The target is a bacterial DNA-binding transcriptional regulator of the HxlR family: MAKDIRSRIEIEQINCEKELTLALIGGKWKLIILWHLGIEGTQRFSELKKLIPHITQKILTNQLRELEEDQLVERTVYPVVPPKVEYKLTEYGQSLTPILRMMYDWGKNYGEQVLGKVPGENQPADNVTDEDDSESA

The starting design is a 67-residue minibinder: SNFDYSGFTQEDRMMLAMNDAIDGMLKNPDFQKEYKKLRRNGASKKELDAVMMKYFKQALKKALLAQ

Predicted structure:
């Protein structure tokens, strides 16, 4: 039943397919995971973790679980010793790949043409990283 | 506070920025308030799309500049 997808995603008052799509792929790591599975194909957990720098095991596990619950990723456990676990895109997940490519192309062009070369009118703030440089003690 | 972008390809960085933009827009209280008000008032799909694009562009600019 599709209730598992809806229970994790609050689709209250979502009346448009765009809002549903954004809710399904929202989250810091969702697009990069979907992108690598779409390009690289079926991956073991450790292989996918290696493809995505700095992702923790806890984060990747949680993201893959959510993607599986949303029926975008398929997890397969092979009954061998030691057990082999693989992840791949479902047919629905694979249908996102051309969309992700279009998003990449658009975002790259937008960043290069509009943000990186905006002359003078609303100049970016200073280039300093002004997050808390009172960093950990 | 600062995310470490070392080791990511250009494509990976764009995917991260797109996710950050989507998440930032959806969680933005100003977006939520403005969008909900427009829907309640029967705004057209074009008007709703314009508000969504406005806040998405704002969030994407922030995400790209953080890289």
């Amino acid at each position: 039943m599709a209730k598992d997808i809806r229970s994790r995603i609050e689709i209250e008052q979502i009346n448009c397919e765009k809002e549903l799509t954004l809710a399904l792929i929202g989250g810091k790591w969702k697009l990069i995971i979907l992108w690598h599975l779409g390009i690289e194909g079926t991956q073991r957990f450790s292989e996918l973790k290696k493809l995505i720098p700095h992702i923790t095991q806890k984060i990747l596990t949680n993201q893959l679980r959510e993607l599986e619950e949303d029926q975008l990723v398929e997890r397969t456990v092979y009954p061998v010793v030691p057990p082999k676990v693989e992840y791949k895109l479902t047919e629905y997940g694979q249908s996102l790949t051309p969309i992700l490519r279009m998003m990449y192309d658009w975002g790259k062009n937008y960043g290069e043409q509009v943000l990186g070369k905006v002359p003078g009118e609303n100049q970016p703030a200073d280039n300093v990283t002004d997050e808390d440089d009172s960093e950990s003690a | 506070s600062n995310f470490d972008y070392s080791g990511f390809t250009q494509e990976d960085r764009m995917m991260l920025a797109m996710n950050d933009a989507i998440d930032g827009m959806l969680k933005n209280p100003d977006f939520q308030k403005e969008y909900k008000k427009l829907r309640r008032n029967g705004a057209s799909k074009k008007e709703l799309d314009a508000v969504m694009m406005k806040y998405f562009k704002q969030a994407l600019k922030k995400a790209l500049l953080a890289q």

The site is mostly helical, with nonpolar and aromatic target residues such as L31, I32, W35, Y104 and W106, bordered by loops carrying G27, K28 and H54. The binder meets it mainly through its opening loop and its first and third helices. All structures and binding effects here are computed rather than measured.

Could F8Y, in the opening loop, give the binder a tighter hold on the target?

Prediction: No, the hold stays similar. Tyrosine keeps phenylalanine's contacts with target I32, I52, P53 and H54 but loses W29, while binder K57 picks up target W106. The added hydroxyl appears tolerated, and F8 stays.

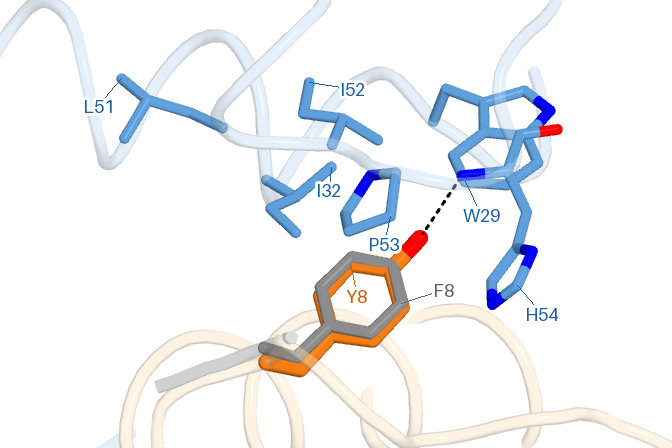
F8Y near target W29, I32, P53 and H54, with the old side chain gray, the new one orange and target residues blue. Throughout, dashed lines are the polar contacts of just the one model drawn; the text counts only contacts that most of the models share.

For binding, is the loop mutant S6T an upgrade or a downgrade?

Prediction: Neither; a sideways move. Serine hydrogen-bonds to target H54 through both backbone and side chain. Threonine keeps only the backbone bond, which suggests that the other is dispensable.

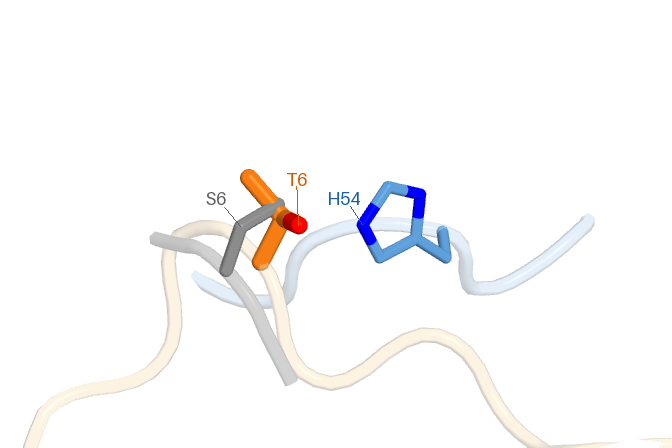
S6T beside target H54.

What does E11R, in the first helix, mean for target engagement?

Prediction: Probably no change. Glutamate and arginine both rest against target W35 and Y104, so their shared methylene groups may matter more than their opposite charges.

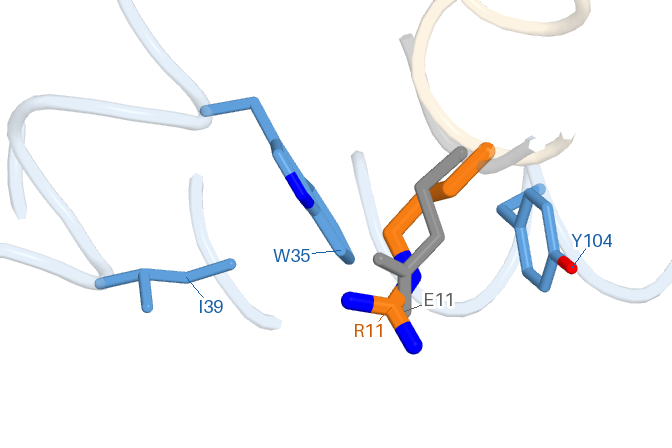
E11R with target W35, I39 and Y104.

Does N2D make this a better binder?

Prediction: No, it is much the same. Neither asparagine nor aspartate makes lasting contact with the target from this loop position, leaving the new charge without an evident partner.

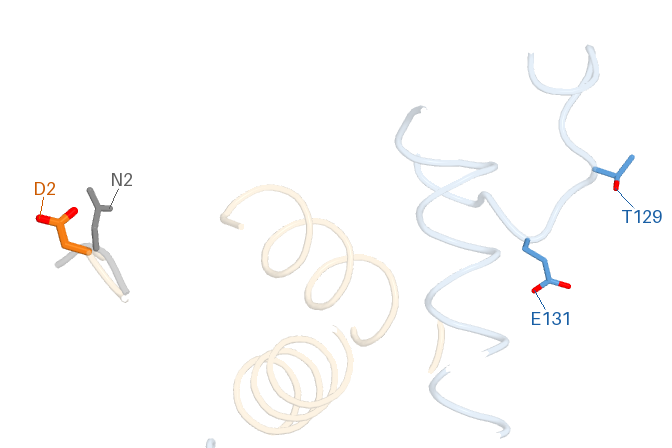
N2D with target T129 and E131.

Does the D12W mutant bind more tightly or more loosely than the running best?

Prediction: Far more loosely. In the first helix, aspartate lies against target I32 and H36 and hydrogen-bonds to the histidine. The mutant cannot be placed reliably, so the cause is an inference: tryptophan probably sacrifices that bond and crowds the site.

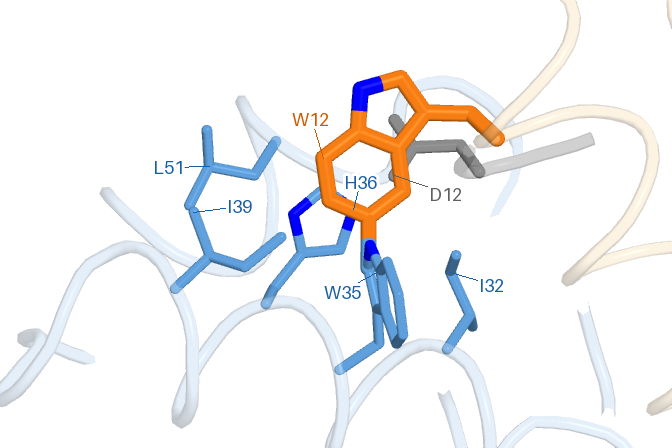
D12W near target I32, W35 and H36.

Could N19D, also in the first helix, tighten the binder's hold?

Prediction: No, the hold is about the same. Asparagine hydrogen-bonds to the target backbone at I25, G27, K30 and L31. Aspartate, well suited to accepting bonds from backbone NH groups, bonds at W29, K30, L31 and I32. Binder L26 gains target I9, while binder F3 loses target K28. The exchanges seem to balance.

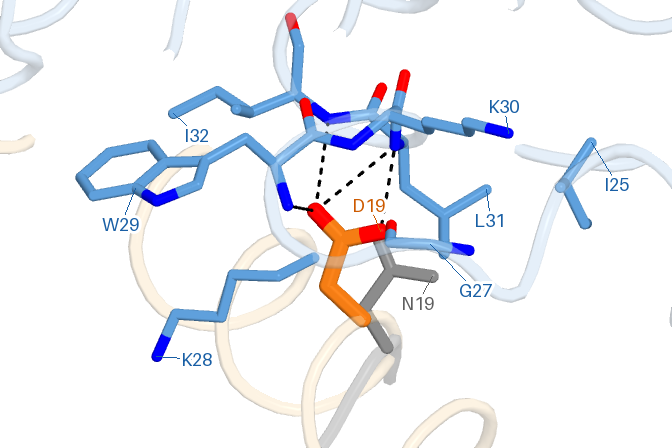
N19D beside target I25 and G27 through I32.

Is M15T, in the middle of the first helix, an upgrade or a downgrade for binding?

Prediction: A downgrade. Methionine reaches among target L31, I32, W35 and Y104. How the mutant docks is uncertain, but short, polar threonine plausibly leaves this hydrophobic pocket underfilled.

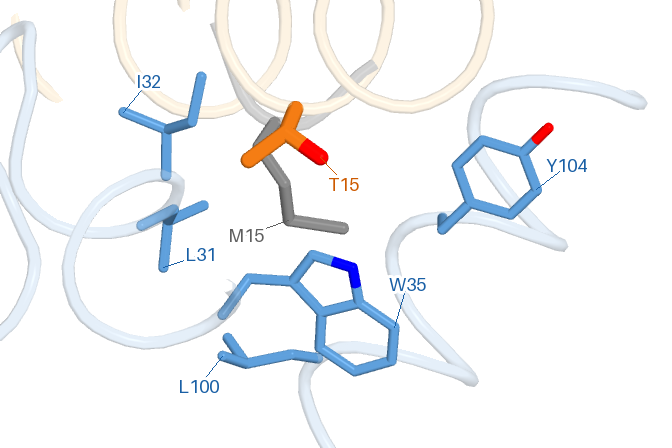
M15T among target L31, I32, W35 and Y104.

How does Q10N affect target engagement?

Prediction: Probably no change. Early in the first helix, glutamine only grazes target Y104 and K108, and the shorter asparagine grazes Y104 and P119. Binder M53 and K57 gain contact with target W106, and K57 forms a backbone hydrogen bond to target Y110, without evident benefit.

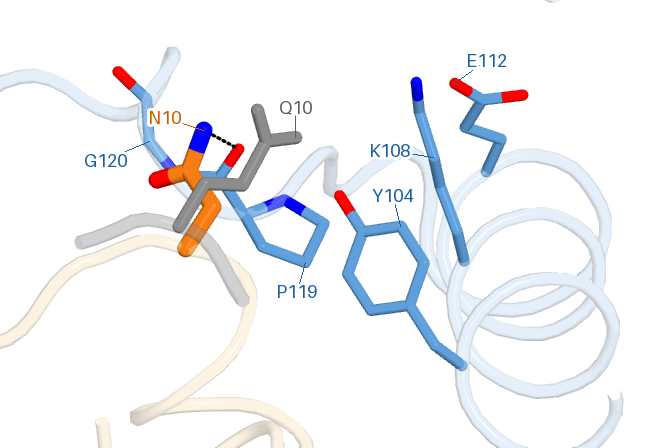
Q10N near target Y104, K108 and P119.

Does L64T, in the third helix, make a better binder?

Prediction: No, it performs similarly. Threonine retains leucine's contact with target L115 and adds K117 and P119, while binder Q67 hydrogen-bonds to the backbone of target G120. These peripheral additions seem to count for little. The starting design remains the running best.

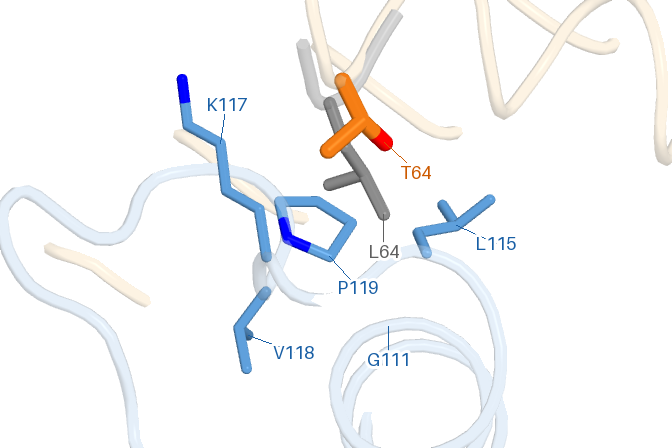
L64T beside target L115, K117 and P119.

Does the N19S mutant bind more tightly or more loosely than the running best?

Prediction: More tightly. Serine trades asparagine's broader network for hydrogen bonds to the backbone of target G27 and K28, and binder D4 gains a hydrogen bond to target H54. Since the similarly sized asparagine and aspartate perform alike, a smaller polar side chain may fit this loop more comfortably. N19S is carried forward.

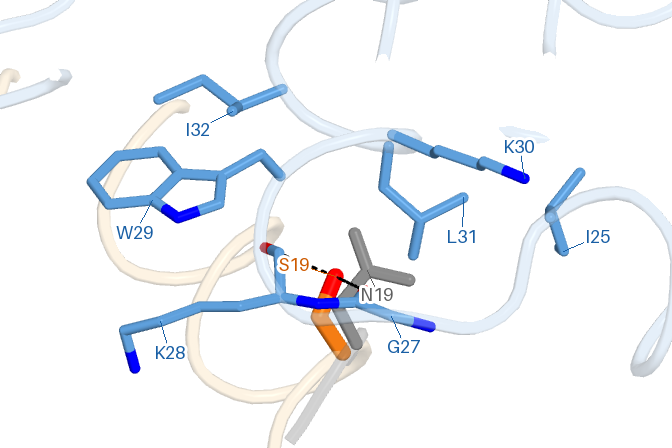
N19S with target G27, K28 and their neighbours.

Could L16E give the binder a tighter hold?

Prediction: No, a far looser hold. In the running best, this first-helix leucine leans on target W29. No dependable bound arrangement emerges for the mutant; a likely cost is putting a charged carboxylate where a nonpolar side chain covers an aromatic ring.

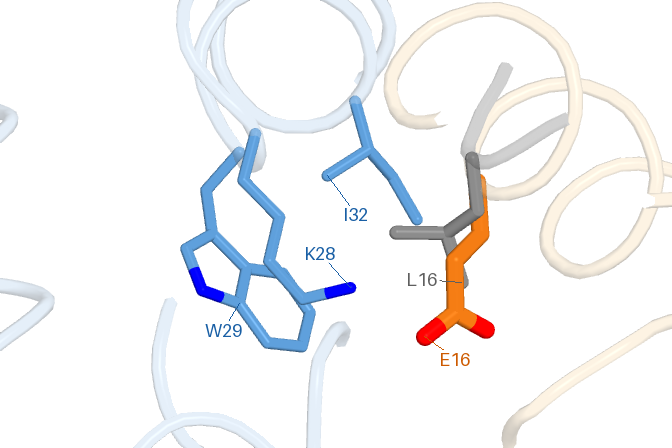
L16E near target K28, W29 and I32.

For binding, is the F8W mutant an upgrade or a downgrade?

Prediction: A downgrade. Phenylalanine now touches target I32, I52, P53 and H54. Tryptophan gains W29 but loses H54, while binder R13 gains target P119. Given that tyrosine is tolerated, the larger double ring may sit awkwardly against the target loop.

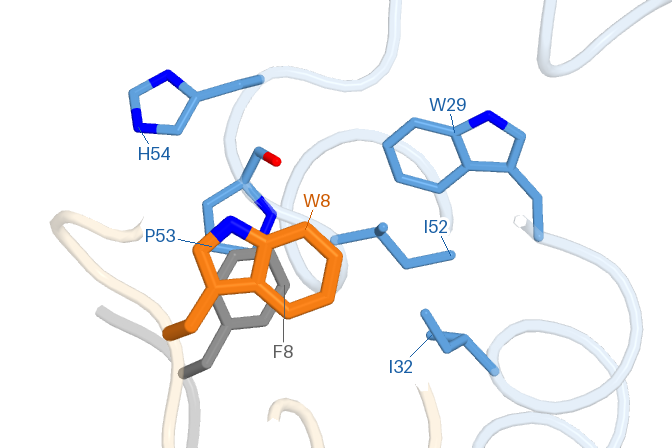
F8W among target W29, I32, I52, P53 and H54.

What is the consequence of L48S for target engagement?

Prediction: Probably none. This third-helix leucine has no persistent target contact, and serine merely brushes target K18. The position appears marginal to the interface, and L48 stays.

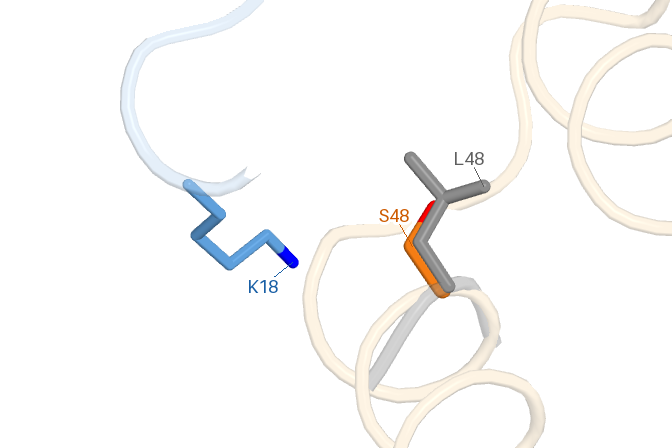
L48S near target K18, with the old binder laid onto the new pose.

Does M15F make this a better binder?

Prediction: Yes, it does. Phenylalanine keeps methionine's contacts with target L31, W35 and Y104 and exchanges I32 for L100, while binder M18 gains target W106. Binder D4 and S19 lose their hydrogen bonds to target H54 and K28, respectively, and binder F8 loses target I52. Taken with the threonine result, this suggests a pocket that rewards hydrophobic bulk. M15F joins N19S in the running best.

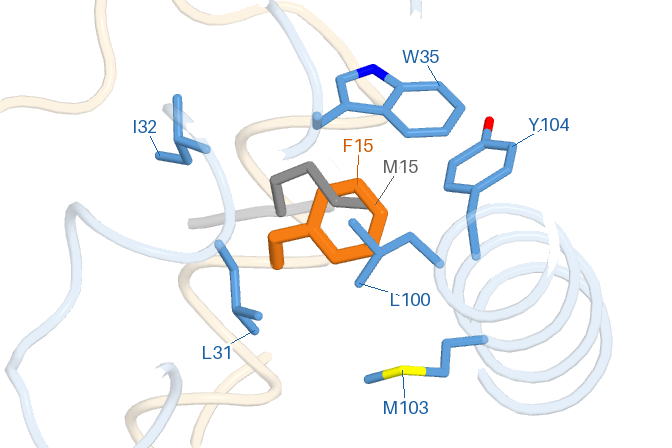
M15F among target L31, W35, L100 and Y104.

Does the first-helix mutant M18F bind more tightly or more loosely than the running best?

Prediction: Neither; it binds about as well. The ring preserves contacts with target M103 and W106 and adds G107, while binder M14 gains target K108. Methionine may already cover this surface adequately, and M18 stays.

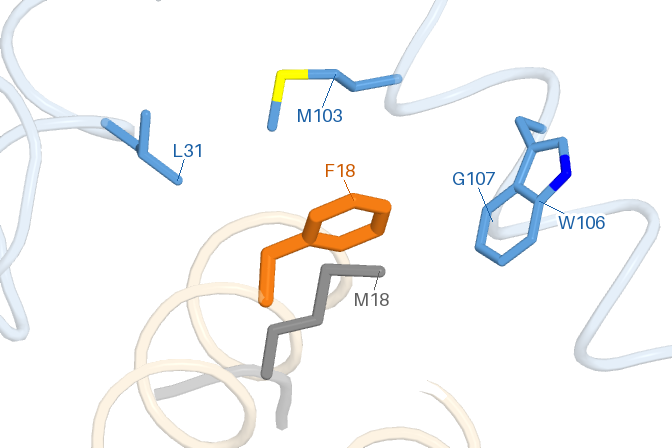
M18F beside target M103, W106 and G107.

Could I22F, further along that helix, give the binder a tighter hold?

Prediction: Yes, a tighter hold. In the running best, isoleucine only skims target L24, whereas phenylalanine settles against T21, L24 and I25. Its longer reach probably closes a gap to this largely nonpolar patch. The substitution is kept.

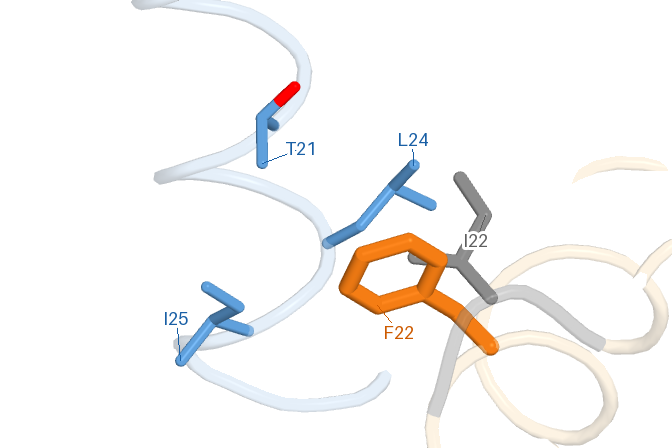
I22F with target T21, L24 and I25.

The overall best carries M15F, N19S and I22F, and is predicted to bind far better than the starting design: SNFDYSGFTQEDRMFLAMSDAFDGMLKNPDFQKEYKKLRRNGASKKELDAVMMKYFKQALKKALLAQ

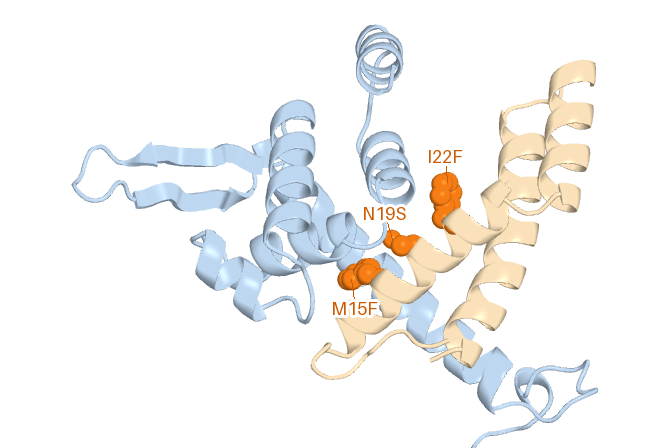
The final complex, with the target pale blue, the binder pale orange and the substituted side chains as orange spheres.

The predictions favor an interface carried by the binder's first helix. They prefer phenylalanine at position 15, among target L31, W35, L100 and Y104, and at position 22, against target T21, L24 and I25. They also favor a small polar serine at 19 beside the target G27 backbone, aspartate at 12 bonding to target H36, and nonpolar leucine at 16. A single aromatic ring suits loop position 8. Third-helix F56 and L60 cover target W106 in the model, though no substitution tests them.

The changes to avoid, on these predictions, are tryptophan at binder position 8 or 12, a short polar side chain at 15 and a negative charge at 16. The substitutions tried at 2, 6, 10, 11, 18, 48 and 64 make little difference, even where they add contacts.